The target was a protein kinase domain-containing protein from Faecalibacillus intestinalis.

Target sequence: MIVLELEVIKEIPQKRITLVRELDKRNIYIKKELKTYNKTIWEKLKQLDIEGIPHIYSIEENEDGLEIIEEYLACQTLSDILDEHTFSNLEAYQIIRQLCIILDVLHQQDPQITHRDIKPENIFYDGKQVYLFDFDIARNYIENQKKRYYGVRKSRLCSS

Starting nanobody (VHH), numbered sequentially along the chain: QVQLQESGGGLVQAGGSLRLSCTYSGQTFTIGALGWFRQAPGKERETVATITNHLGITQYADAVKGRFTISRDNAKDTVYLEMNSLKPEDTAVYYCASLLNIRGILEPSNWGQGTQVTVSS

Modelled complex:
């Protein structure tokens, strides 16, 4: 096991993330430290490595919580873009279509993964590709919950 | 790491124009935005203009709105600052910087060496 030495570039407490840089190759990553978490979901996301979800490089559980090292993406969130920019109808459609593709992959897992916090602040867009991030409160759908349908939620989001 | 090099500074009369250029190289995929900053003697370095790397969205300091234009040429890995209607108050060392974008927070990470702009009365 190679131990990566990371230096802190910037702490963002209000978003519960830290930007870090590895000392050797100078690559940049996002470090998350969670007190409340579903480790199984994070391990599954790492295994799947879904296109449109930031890559997860490591997951470490300790007495202080869960530490996650994930991909740094330089692009803006939809929230920041929308403050200064209006999308064409075609571009908006492509953004929503890509988001629906990501959600469909999560829905197809057994048990299903629900993100639970889908909003423009949790979506990156680089002008071509959409990324969904911030799985801090994601959970599995449990079949024994009667009135809950992931498909209904997905249908409303993806049918627009 | 991103390396940046400015050019185009100099002496210009008030009311004149000047165009600064900045070439960048290295780990350019880390760049969330590019920016021009300035520092006059005895003052803190301040943001002049930024342009986001992917969609080219610009922002300007109030003091330069309508007079300065930031732009980029992706084919040449170059960002520009077109400065018009220059005032003596614009006299400063101008720095090019690459900025990381940390989920909406722009953080300067690499700096050029600076180029002097002097605006005479």

All structures and outcomes described here were computed, and none was measured experimentally.

The G32S/L100M form of the binder was predicted to grip the target far less tightly than the starting design, which remained the template (the best design so far). In CDR1, S32 rested against target A74 and C75, where glycine had only grazed Y72 and A74. In CDR3, however, M100 kept none of the leucine's hydrophobic contacts with target L19, I28 and Y72. The binder also adopted a different pose, and neither mutation could be blamed individually.

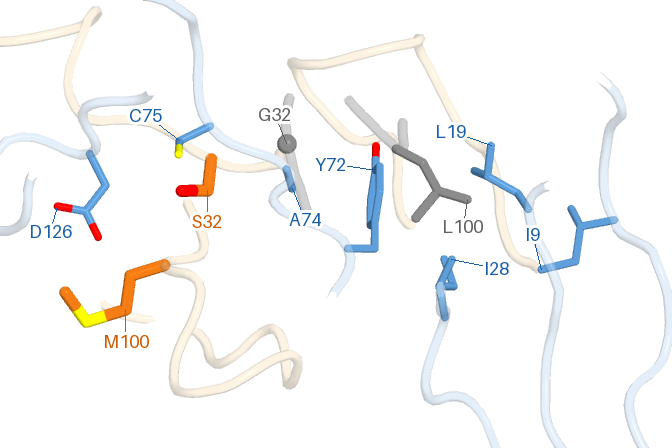
G32S/L100M near target L19, I28, Y72, A74 and C75, with old side chains in gray, new ones in orange and target residues in blue. In every panel, a dashed line is a polar contact in that particular model; some don't hold up in repeat predictions, and the text doesn't count them.

The I102E variant was expected to bind less avidly than the template. This CDR3 isoleucine had packed against target K10, I12 and L19, whereas glutamate lay among I12, I17, L19 and I30 without a salt bridge. Placing a charge among these aliphatic side chains probably cost more than new hydrogen bonds from binder H54 and G104 repaid.

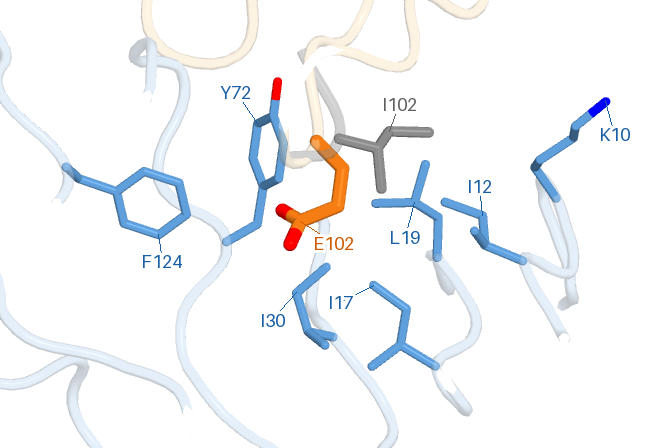
I102E with target K10, I12, I17, L19 and I30.

With S109K in place, predicted binding was much weaker. The CDR3 serine had made no persistent contact, but lysine brought a positive charge near target R21, suggesting electrostatic repulsion.

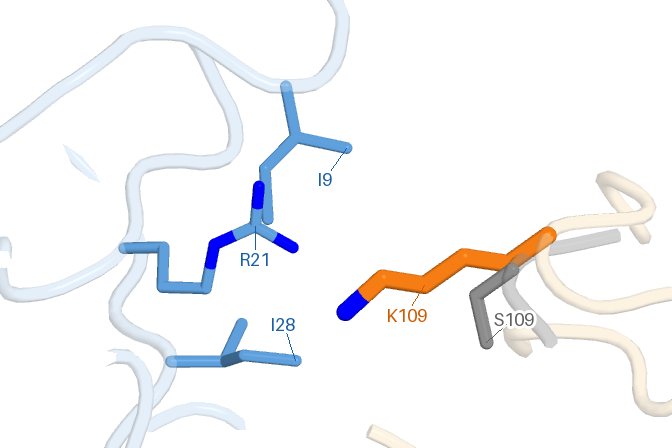
S109K with target I9, R21 and I28.

The N101K form was modelled to hold the target far less tightly. The backbone of N101, in CDR3, had hydrogen-bonded to target Y72. The lysine variant could not be placed reliably on the target, so its contacts offered no explanation.

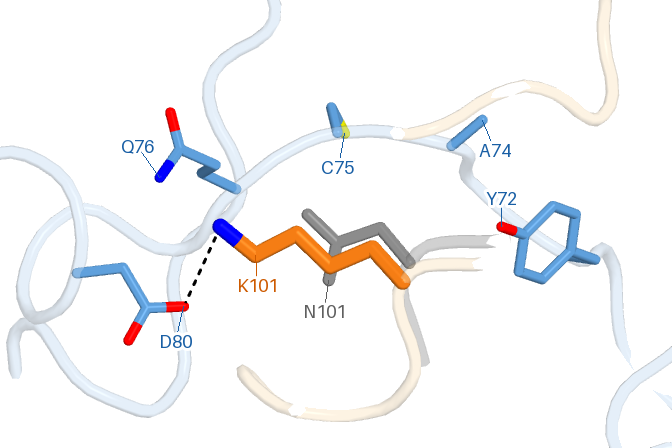
N101K with target Y72, A74, C75, Q76 and D80.

The H54F variant was predicted to bind more avidly and became the template. Both rings at this CDR2 position lay against target A74, C75 and D126. Since the partners were unchanged, the gain may have come from the less polar phenyl ring, which is easier to remove from water and suits alanine and cysteine.

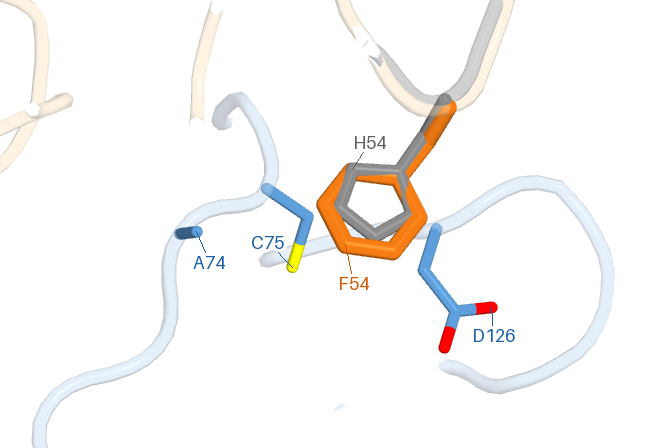
H54F with target A74, C75 and D126.

With T30V/I105T in place, computed binding fell sharply. In CDR1, V30 preserved the threonine's contact with target I28 and its backbone hydrogen bond to Y72. In CDR3, T105 still touched target I12, although with a smaller, more polar side chain. Elsewhere, binder L100 lost target I28, and binder N101 lost a hydrogen bond to the target A74 backbone. The two mutations' contributions could not be separated.

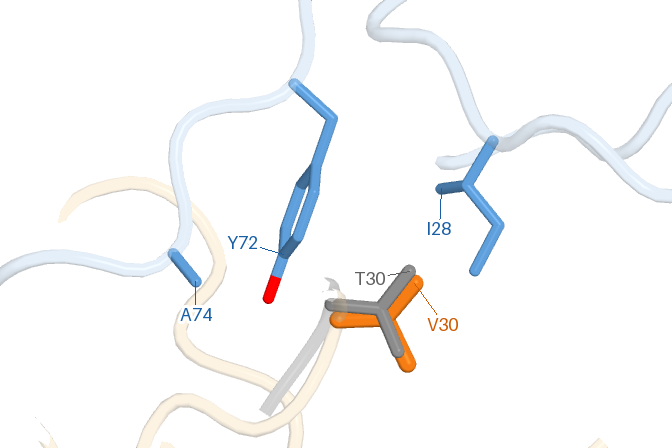
T30V with target I28, Y72 and A74.

The N101Y/I102F form was predicted to grip less tightly. Y101 gave up the asparagine's hydrogen bonds to the backbone of target A74 and C75, instead contacting C75, Q76 and D80 and hydrogen-bonding to D80. F102 extended its reach to target I17, T18 and I30. The larger rings may have displaced their neighbors, since binder T30 and T52 lost hydrogen bonds and binder R103 lost its salt bridge to target E70.

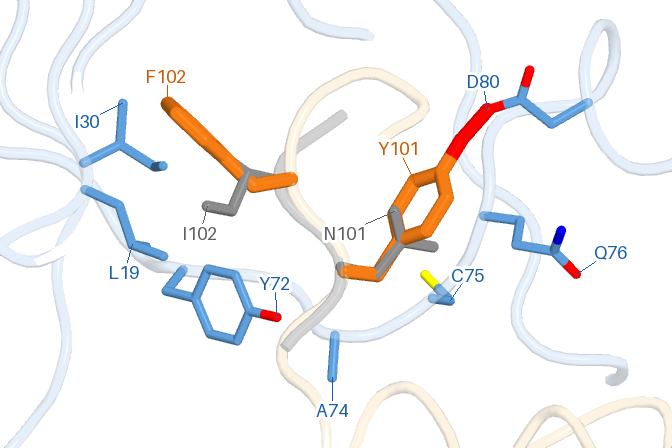
N101Y/I102F with target L19, I30, Y72, C75, Q76 and D80.

The T52F variant was expected to bind more avidly and was carried forward. The CDR2 threonine had both touched and hydrogen-bonded to target Q76, while phenylalanine retained only the packing. A broad aromatic face against the glutamine was apparently worth more than that hydrogen bond.

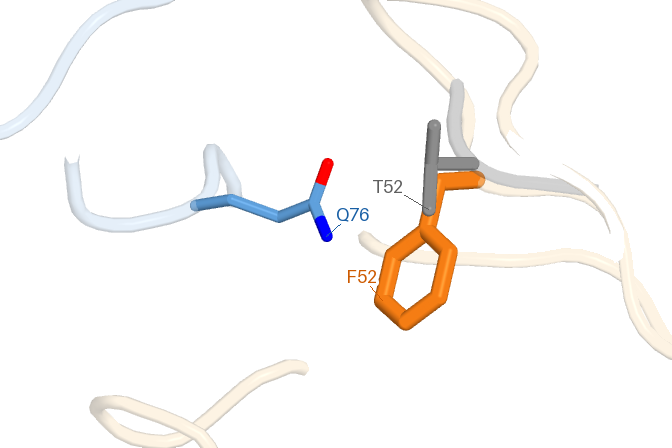
T52F with target Q76.

With T30L/N101Y in place, the binder was predicted to bind much more weakly. L30 still met target I28 but lacked the backbone hydrogen bond to Y72. Y101 again exchanged hydrogen bonds to the target A74 and C75 backbone for contacts around D80. Both variants containing N101Y had thus fared poorly, although each carried a second mutation.

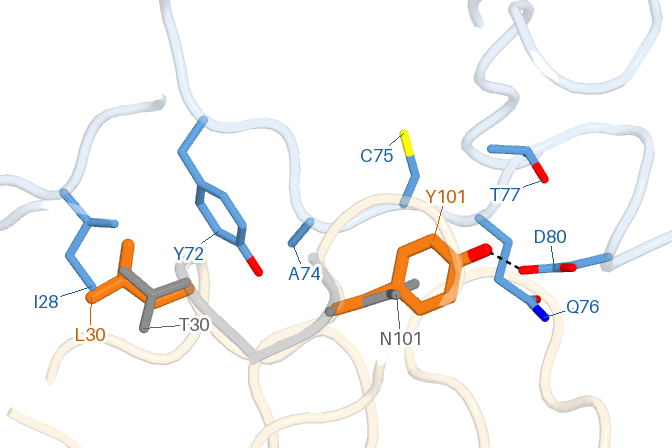
T30L/N101Y with target I28, Y72, A74, C75, Q76 and D80.

The F54N/G56S form had a far looser predicted grip. N54 hydrogen-bonded to the backbone of target D126 but no longer covered A74 and C75, and binder N101 lost its hydrogen bonds to those two residues. Neither glycine nor serine at CDR2 position 56 made lasting contact. Loss of the ring was the likelier cause, although serine could have altered the loop conformation.

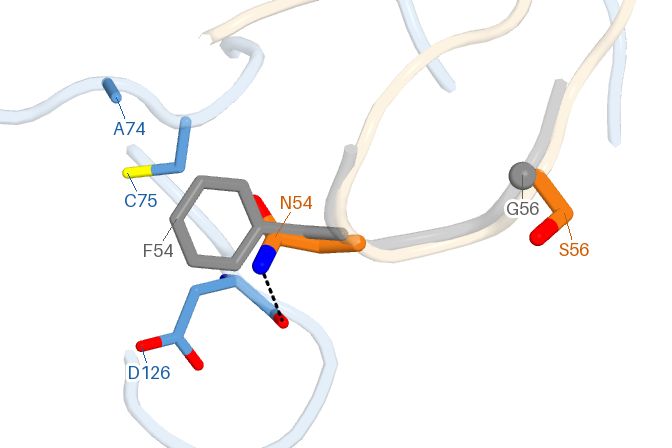
F54N/G56S with target A74, C75 and D126.

The F52T/F54N variant was modelled to bind far less avidly. T52 recovered its hydrogen bond to target Q76, and N54 again engaged only D126. Binder N101 lost the same two hydrogen bonds as before, and binder L100 lost target I28. The result was consistent with these CDR2 sites preferring aromatic packing to small polar groups.

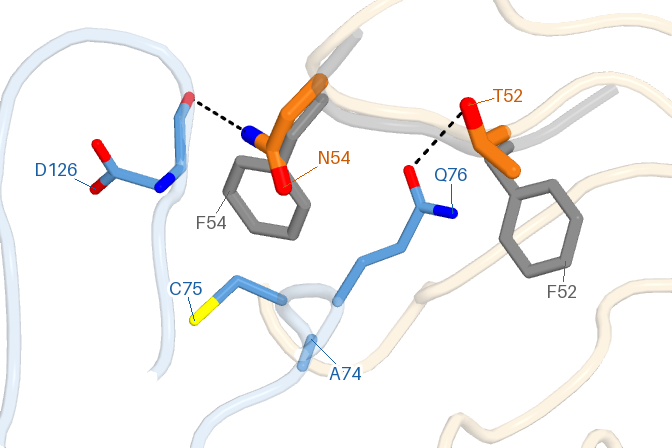
F52T/F54N with target A74, C75, Q76 and D126.

With E107D in place, predicted binding was about the same, and the template was retained. The shorter CDR3 acid preserved both the packing and the salt bridge with target K10, although binder L100 lost contact with target L19. Either side-chain length appeared adequate for this charge pair.

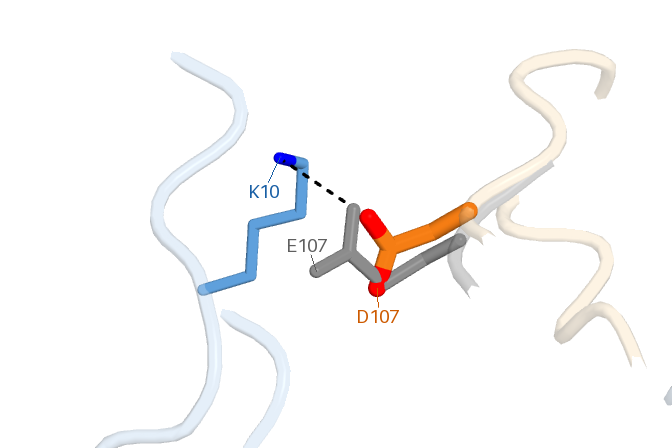
E107D with target K10.

The F29I form was expected to grip about as tightly as the template and was not adopted. Both residues at this CDR1 position merely brushed target A74, which probably left little to gain or lose. A new contact between binder Q27 and target R26 brought no evident benefit.

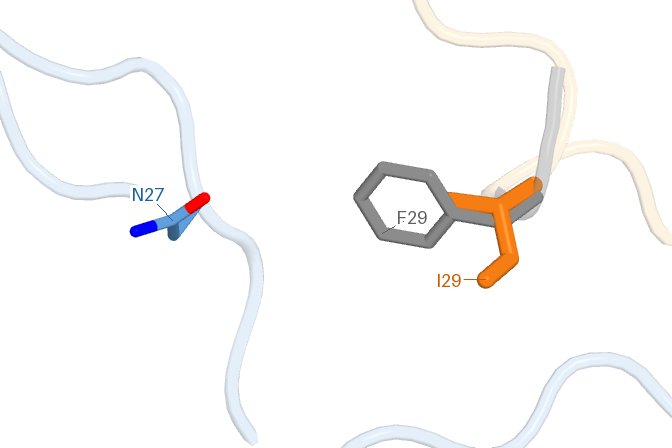
F29I with target N27.

The F29Y/L100Y variant was predicted to bind more avidly and replaced the template. Where phenylalanine had scarcely made contact, Y29 hydrogen-bonded to target N27 and the backbone of I28. Y100 kept the leucine's contacts with target L19, I28 and Y72, added I9, and hydrogen-bonded to R21. Binder Q27 also regained a hydrogen bond to the target K25 backbone. Tyrosine, a ring tipped with a hydroxyl, seemed to suit this mixed polar and nonpolar surface, but neither mutation was tested alone.

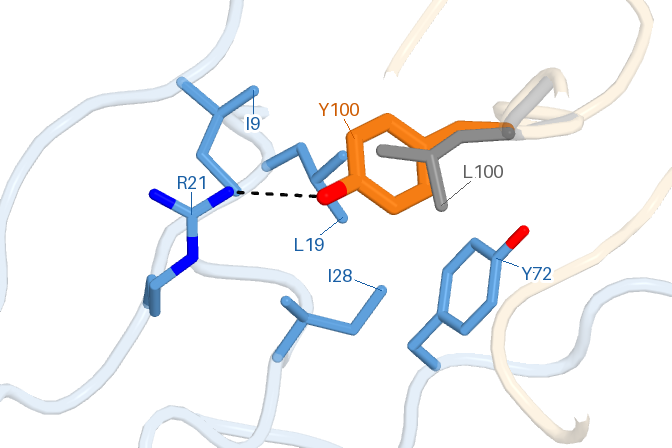
L100Y with target I9, L19, R21, I28 and Y72.

With F52I/I57Q in place, computed binding weakened. I52 still touched target Q76, but without an aromatic face. At CDR2 position 57, glutamine kept target E84 and gained a hydrogen bond to Q76, but lost the isoleucine's contact with I81. Binder L55 also lost target Y125 and D126, and binder N101 its bond to target A74. Reduced nonpolar packing across CDR2 was a plausible cause.

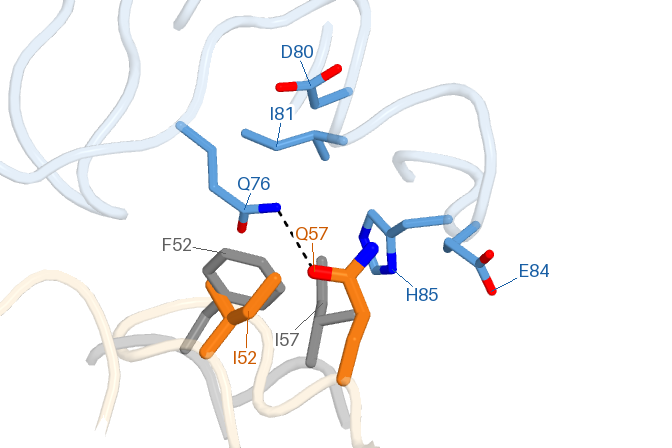
F52I/I57Q with target Q76, D80, I81, E84 and H85.

The I105T form was predicted to hold the target far less tightly. Isoleucine had packed against target I12, whereas threonine made no stable contact and the binder's pose changed. This hydrophobic contact may help to position CDR3, and its weakening could also have contributed to the T30V/I105T result.

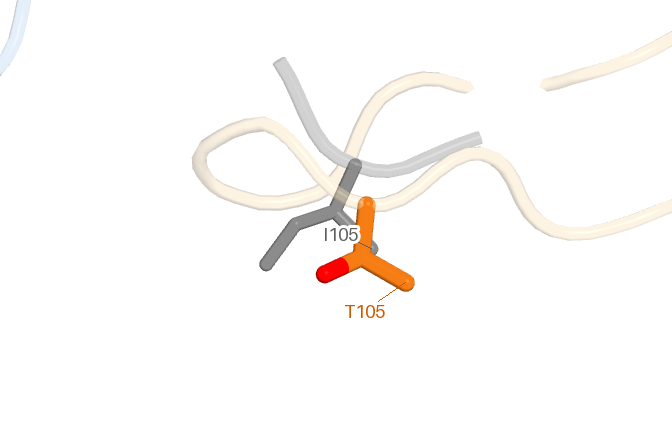
I105T with the old binder superimposed on the new pose and no target residue near enough to draw.

The Y29F/F52N variant was expected to bind less avidly. Removing the hydroxyl at position 29 eliminated the hydrogen bonds to target N27 and I28, and binder Q27 lost its bond to target K25. N52 touched and hydrogen-bonded to target Q76, much as threonine had. Either mutation could have accounted for the decline.

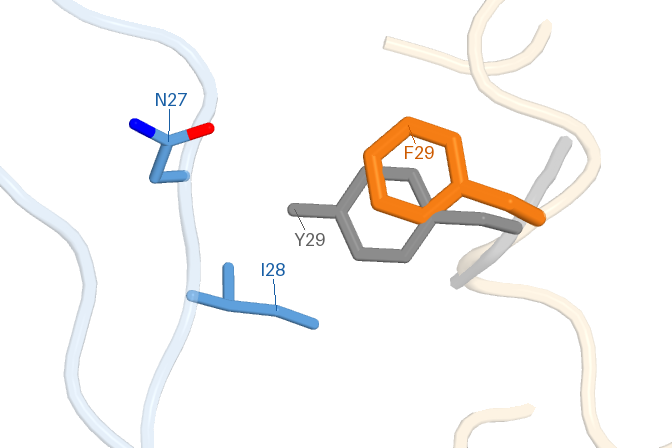
Y29F with target N27 and I28.

With N101T in place, predicted binding was weaker. Threonine preserved both the backbone hydrogen bond to target Y72 and the bond to the A74 backbone, and binder R103 gained contact with target K15. The contacts therefore did not explain the loss.

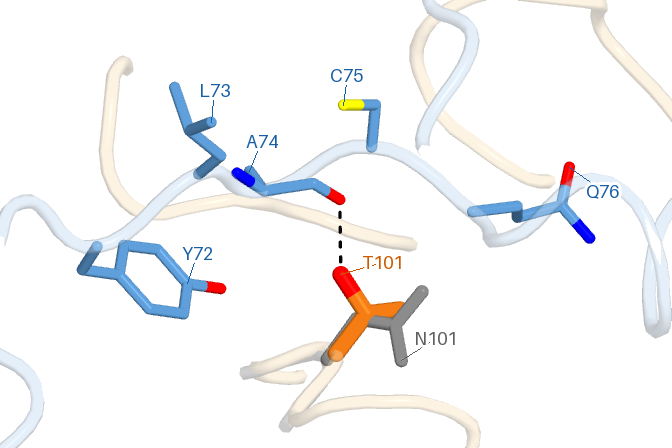
N101T with target Y72, L73, A74, C75 and Q76.

The best design overall carried F29Y/T52F/H54F/L100Y. It had a confidently modelled interface and was predicted to bind far better than the starting nanobody.

Final sequence: QVQLQESGGGLVQAGGSLRLSCTYSGQTYTIGALGWFRQAPGKERETVATIFNFLGITQYADAVKGRFTISRDNAKDTVYLEMNSLKPEDTAVYYCASLYNIRGILEPSNWGQGTQVTVSS

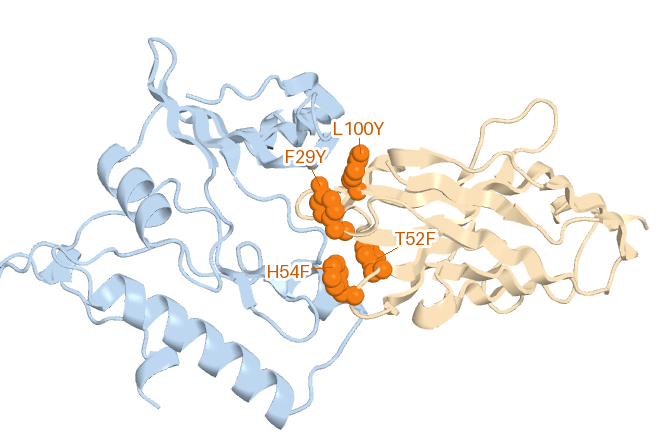
The final complex, with the target in pale blue, the binder in pale orange and side chains differing from the start as orange spheres.

Overall, the predictions favored phenylalanine at binder positions 52 and 54, against target Q76 and A74/C75/D126 respectively, with aliphatic L55 and I57 covering target I81. As a pair, they favored tyrosine at binder position 29, bonding to target N27 and I28, and at 100, covering the target I9/L19/I28/Y72 patch and reaching R21. The best design kept binder T30 and N101 bonded to target Y72, and hydrophobic I102 and I105 against target I12. Glutamate or aspartate served at binder position 107, opposite target K10. Binder R103 paired with target E70 but was never varied.

The predictions disfavored an acid at binder position 102, lysine at 109 near target R21, threonine at 105, and every tested replacement of N101. Variants that traded CDR2 aromatic packing for small polar side chains also fared worse, even when they gained hydrogen bonds.